# Nanobody replacements against endoribonuclease YbeY

The target is endoribonuclease YbeY from the Patescibacteria group.

Target sequence: MRIEFYYLPKSINLDFLKKVIGIVLREEKKIDSEINVIFLSKRQIEKLNFNYRKKQESTDVLSFKADNQFSTEDRNYLGELVVCFPYIKDNAKQFEQSLKKELASVLIHGVLHLLGYNHEIRGKDSKIMMAKQEKYLLII

Starting nanobody, numbered sequentially rather than by an antibody scheme: QVQLVESGGGLVQPGRSLRLSCAASGYTDFYFEMAWYRQAPGKQRELVASIILIRIRVYADSVKGRFTISRDNGKNTVYLQMNSLKPEDTAVYYCNVDEGDYWGQGTQVTVSS

Predicted structure:
């Protein structure tokens, strides 16, 4: 697996992030996957959320799944996660969760979206994604 | 204010290749989307390709498999590699950033025998 990080805040442990993503990819039988993770400010992620999701709301993570049909690049590229650490900090305080657990929860959620699970579509697929998220958070 | 400078156009024979480049400058250090559009005479400007963030690429159906968009993440420069060019690709090519309202002069691509 290849996991690259852009603009990683200095307070975040890189090895922990790689462990969290690695567990999800291994359990989903996608060990050869490539993911880019980009850390953005509140202002930056809000602009992306508006431009590409048409939402005027805060968010701590956005997932951009790759389309590899005509790419000359590695066919194992899943896509990109955009993460807002300031929002993760705010959410950890609001929900009385450790920062470490909140960050792990956000990353697991984002990776499952890159793998094609969808939390927004009602029914069986949403229940499967939520169950997987709970399972993987317990393994960490 | 964004300034966009396109280059790399020219006159080529069908089946040949061209590489376009665009330098974007302005108030931001990083544009989240960089894109190429084209406009043929008498037609509306159309999206050709876009690159989102690092490597998320979107292509018009008419260019899939022939064109490749890329960017230099440190320099706000976007490229379009155009292979297997057809007369139908003849247009002025424009770059754009973050779906903005600013446009440069464009670069002419002419594919003709």

All structures and binding effects described here are computed, not measured.

## Step 1: I54L

The starting nanobody is our template, the best design so far. Its CDR2 residue Ile54 rests against target Tyr6, Ile38 and Glu80, with a backbone hydrogen bond to Glu80. With leucine here, the predicted effect is neutral, and the template stands. Leu54 keeps that bond and lies against Tyr6, Asn36 and Ile38, so either isomer seems to fit.

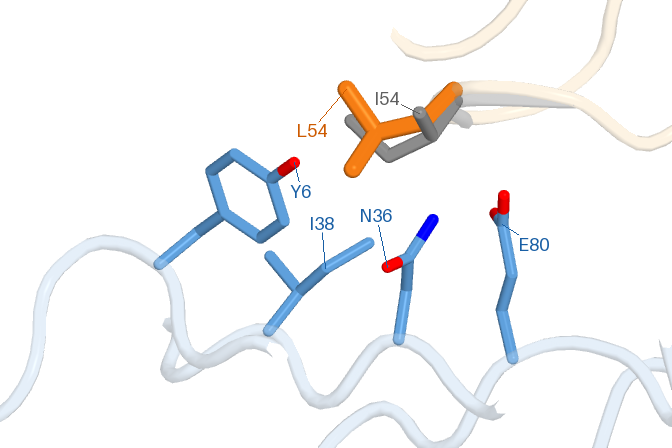
I54L beside target Tyr6, Asn36, Ile38 and Glu80, with the old side chain gray, the new one orange and target residues blue. Dashes in these pictures mark polar contacts in a single prediction; only those that persist from model to model count as bonds in the text.

## Step 2: F32Y

In CDR1, Phe32 lies against target Leu40, Gln44, Lys47 and Leu48. Tyrosine has a neutral predicted effect and is not kept. Its ring retains all these partners except Leu40, and the added hydroxyl appears to contribute little.

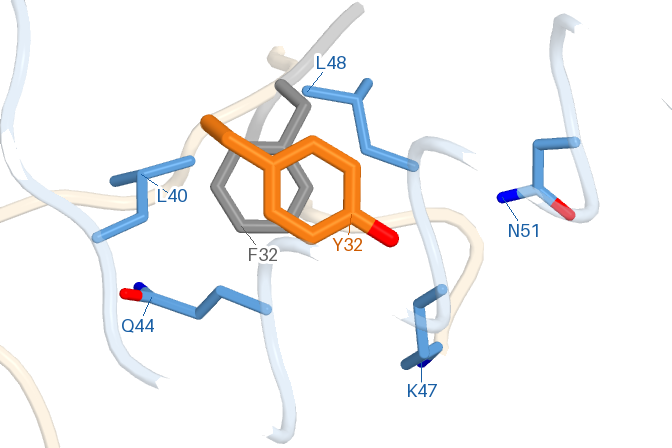
F32Y with target Leu40, Gln44, Lys47 and Leu48.

## Step 3: L53I

Leu53, in CDR2, touches target Phe64 and Val82. The predicted effect of isoleucine is negative, so leucine stays. Ile53 still meets Phe64 but trades Val82 for Ile38. Since both side chains are hydrophobic and equal in size, shape probably makes the difference.

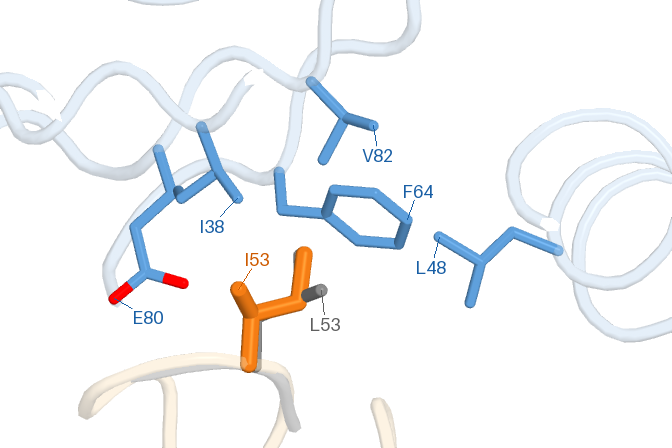
L53I among target Ile38, Phe64 and Val82.

## Step 4: F30W

Phe30 of CDR1 only grazes target Tyr7. Enlarging it to tryptophan is neutral in the prediction, leaving the template unchanged. The indole does settle against Tyr7, but that extra contact apparently counts for little.

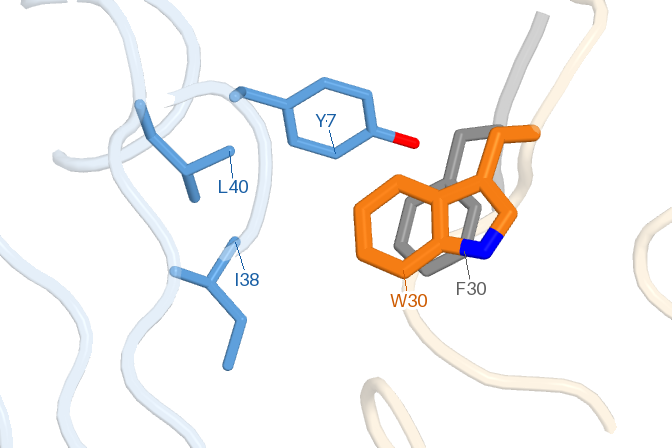
F30W near target Tyr7, Ile38 and Leu40.

## Step 5: E33A

Glu33, also in CDR1, hydrogen-bonds to target Tyr52. Trimming it to alanine has no appreciable predicted effect, and glutamate remains. Ala33 hardly reaches Tyr52, while binder Glu99 gains contact with target Asn51. The hydrogen bond looks dispensable.

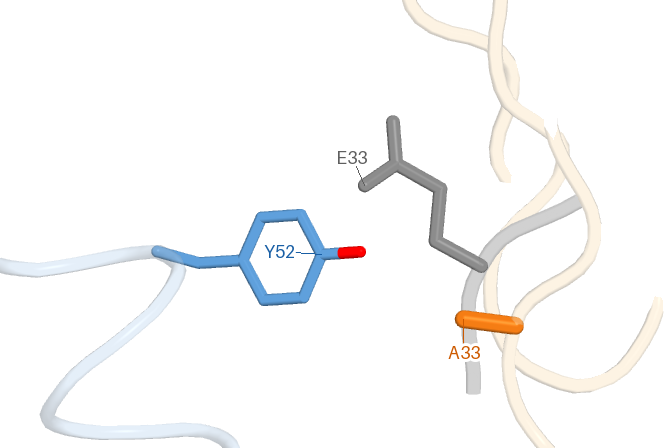
E33A beside target Tyr52.

## Step 6: D98N

Asp98 in CDR3 forms a salt bridge with target Lys47. For its uncharged counterpart, asparagine, the predicted effect is neutral, and the template holds. A backbone hydrogen bond to Lys47 takes the bridge's place, and binder Phe32 loses target Leu40 and Gln44. The charge pair seems to add little, as is common at protein surfaces.

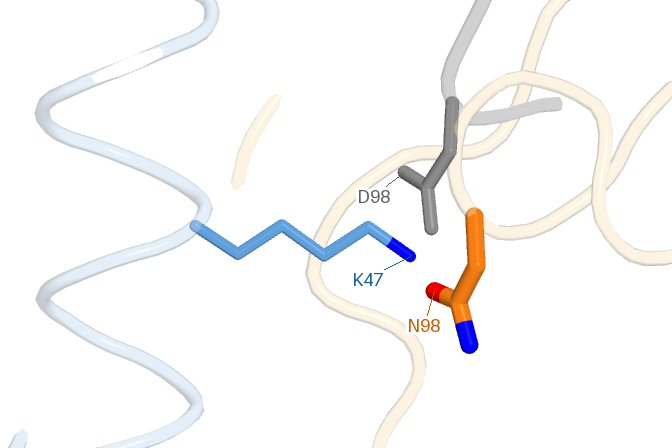
D98N beside target Lys47.

## Step 7: I52L

The binder's Ile52, in CDR2, sits against the target's Tyr52 and Phe64. Here leucine has a positive predicted effect, and this design becomes the template. Leu52 touches the same two rings, while binder Leu53 gains target Leu48 and binder Phe32 loses target Leu40. These contacts do not clearly explain the gain, though branching farther from the backbone may ease the loop's fit.

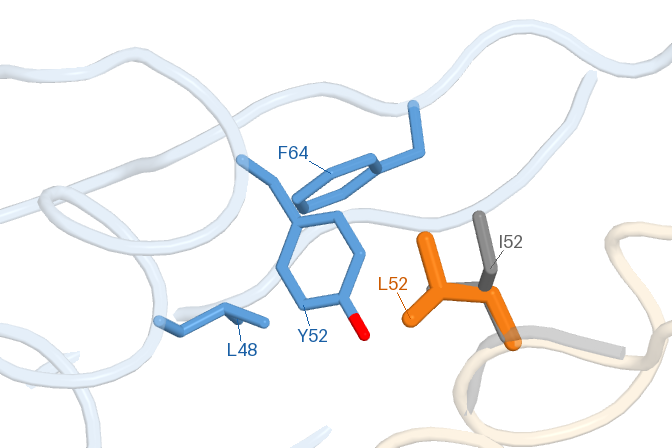
I52L with target Leu48, Tyr52 and Phe64.

## Step 8: R55F

In the new template, CDR2's Arg55 forms salt bridges with target Glu34 and Asp74, leans on Tyr77 and makes a backbone hydrogen bond to Glu80. The predicted effect of phenylalanine is strongly negative, and arginine stays. The nanobody shifts, leaving Phe55 against Glu80 alone, and binder Arg57 also loses its bridge to target Asp74. An uncharged ring is probably a poor partner for this acidic patch.

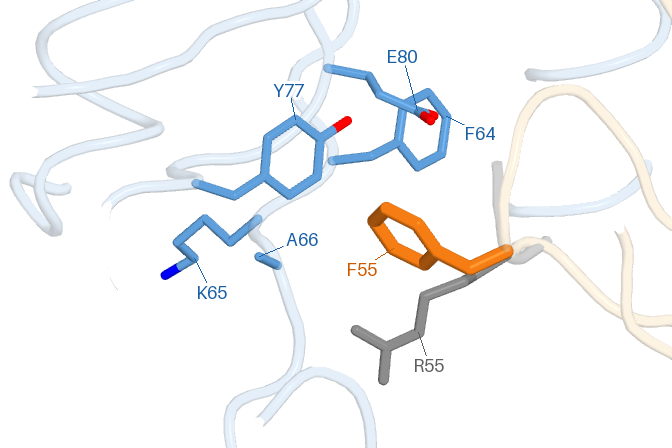
R55F with target Phe64, Tyr77 and Glu80, the old binder laid onto the new pose.

## Step 9: I54N

Asparagine now replaces Ile54, the residue that contacts target Tyr6, Ile38 and Glu80. The predicted effect is negative, so the replacement is dropped. The nanobody adopts a different pose, in which Asn54 has no consistent partner. Given that leucine was tolerated, this site likely needs a hydrophobic side chain.

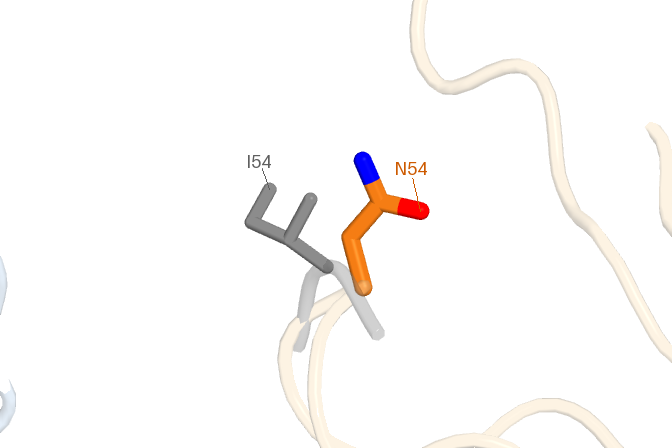
I54N with the old binder laid onto the new pose and no target residue near enough to draw.

## Step 10: I56E

Ile56 of CDR2 nestles against target Phe64, Ala66, Gly79 and Glu80. Glutamate gives a negative predicted effect and is set aside. Glu56 merely brushes Lys65, Ala66, Asp67 and Tyr77, and new contacts at binder Phe30 do not compensate. A carboxylate is presumably unwelcome on a largely nonpolar surface flanked by acids.

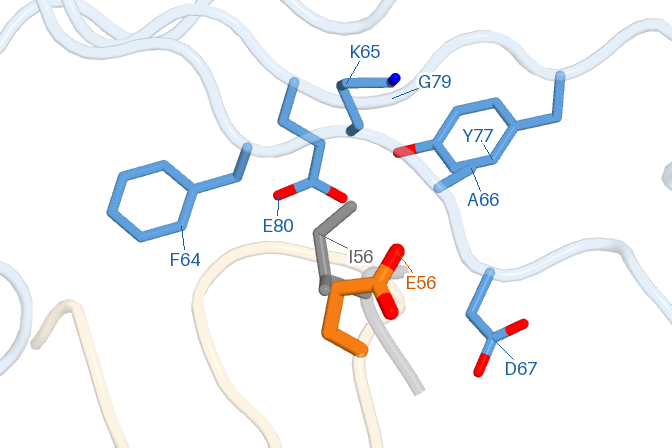
I56E among target Phe64, Ala66, Asp67 and Glu80.

## Step 11: I56L

The same Ile56, with its contacts to target Phe64, Ala66, Gly79 and Glu80, becomes leucine. The predicted effect is positive, and the template now carries I52L and I56L. Leu56 exchanges Gly79 for Phe70. Binder Val58 also reaches target Phe70, which binder Lys64 no longer touches, and binder Arg57 forms a backbone-to-backbone hydrogen bond with target Ser71. Leucine seems to preserve the nonpolar fit while seating CDR2 better against this target loop.

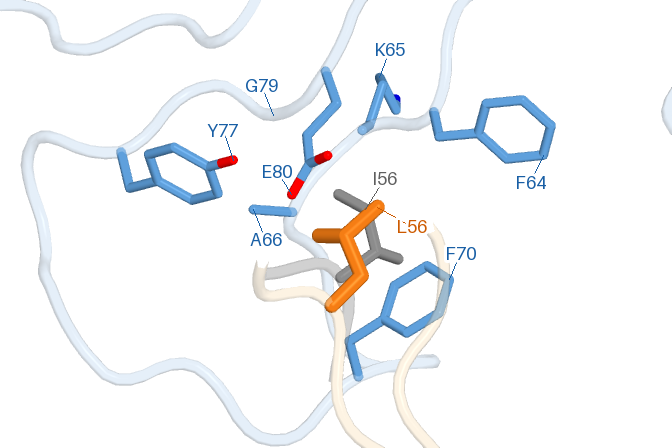
I56L with target Phe64, Ala66, Phe70 and Glu80.

## Step 12: R55Q

Glutamine takes the place of Arg55, which bridges to target Glu34 and Asp74 and contacts Tyr77 and Glu80. The predicted effect is sharply negative, and the template is retained. In a shifted pose, Gln55 hydrogen-bonds to Glu80 and the backbone of Lys65 and Asp67, but both salt bridges are gone. Polarity without charge appears insufficient.

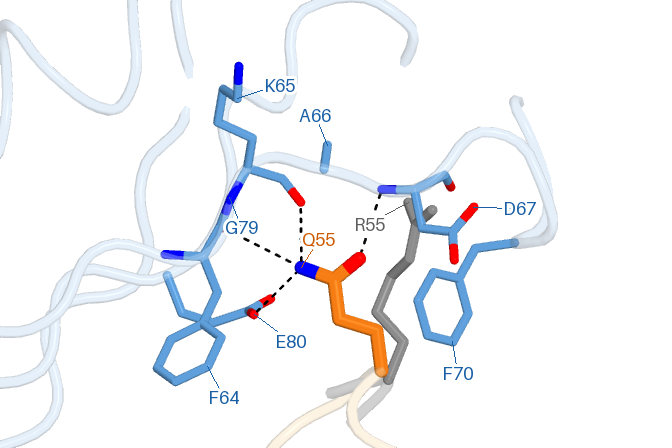
R55Q with target Lys65, Asp67 and Glu80, the old binder laid onto the new pose.

## Step 13: E33M

Binder Glu33, the hydrogen-bond partner of target Tyr52, changes to methionine. This proves neutral in the prediction and is not carried forward. Met33 simply lies against the tyrosine. Together with the alanine result, that suggests a permissive position.

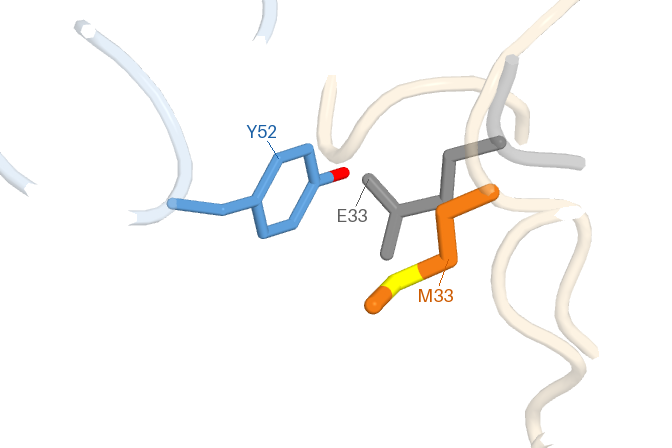
E33M beside target Tyr52.

## Step 14: R55V

Valine is substituted for Arg55, the partner of target Glu34, Asp74, Tyr77 and Glu80. Its predicted effect is strongly negative, so arginine remains. Val55 preserves both the Tyr77 contact and the backbone bond to Glu80, losing only the salt bridges. This is the clearest hint that arginine's charge and reach are what matter.

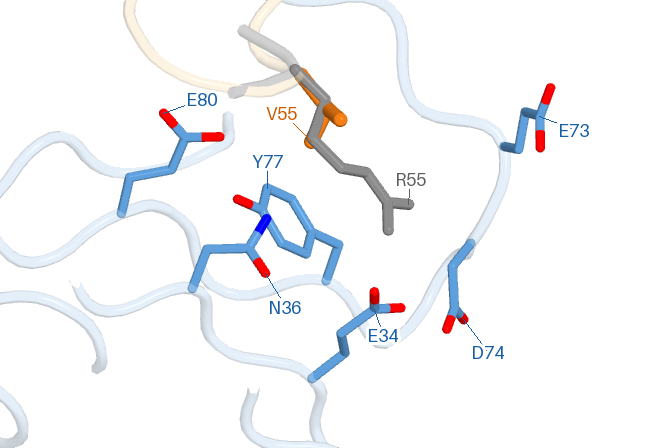
R55V with target Glu34, Asp74, Tyr77 and Glu80.

## Step 15: L53Y

In the current template, Leu53 contacts target Phe64, Glu80 and Val82. With tyrosine, the predicted effect is large and negative, and leucine stays. The pose shifts: Tyr53 touches and hydrogen-bonds to target Tyr7, while binder Phe32 moves onto target Phe64 and Val82. As with isoleucine, the site seems sensitive to shape, and the ring is probably too bulky.

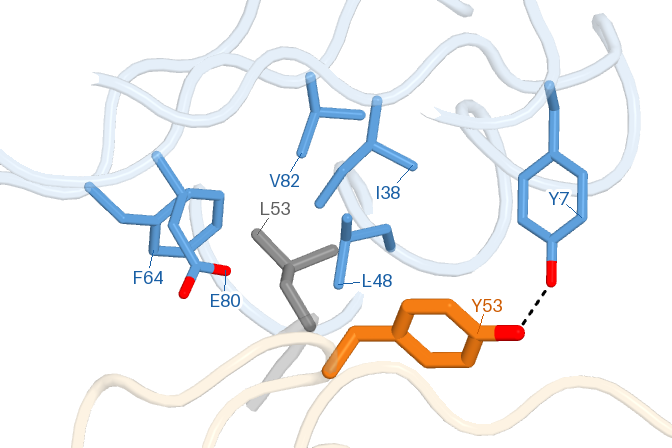
L53Y with target Tyr7, Phe64, Glu80 and Val82.

## The final design: I52L and I56L

The best design is the template from step 11. Its interface is confidently modelled, and its predicted binding is far better than the starting nanobody's.

Final sequence: QVQLVESGGGLVQPGRSLRLSCAASGYTDFYFEMAWYRQAPGKQRELVASILLIRLRVYADSVKGRFTISRDNGKNTVYLQMNSLKPEDTAVYYCNVDEGDYWGQGTQVTVSS

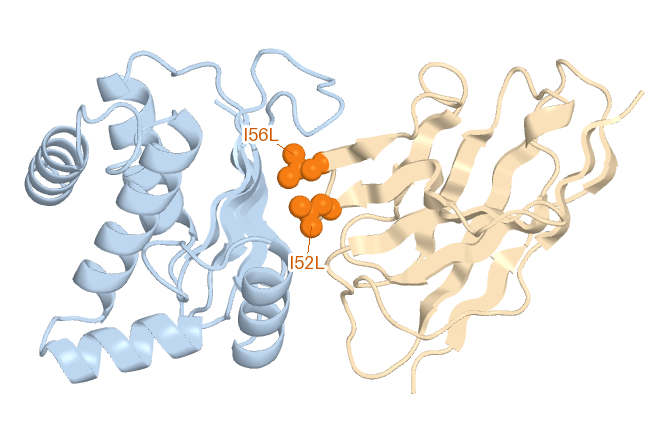
The final complex, with the target pale blue, the binder pale orange and the side chains that differ from the start as orange spheres.

## What this target wants

The predictions favor an interface carried by CDR2 positions 52 to 56. They prefer leucine at binder positions 52, 53 and 56, all of which meet target Phe64, with 52 and 56 also reaching Phe70. Position 54 takes isoleucine or leucine against target Tyr6 and Ile38. Position 55 favors arginine, paired with target Glu34 and Asp74, and the backbone at 54 and 55 hydrogen-bonds to target Glu80.

Binder positions 30, 32, 33 and 98 tolerate the replacements tried, without predicted gain. The changes to avoid, by these predictions, are an uncharged residue at 55, asparagine at 54, glutamate at 56, and isoleucine or tyrosine at 53.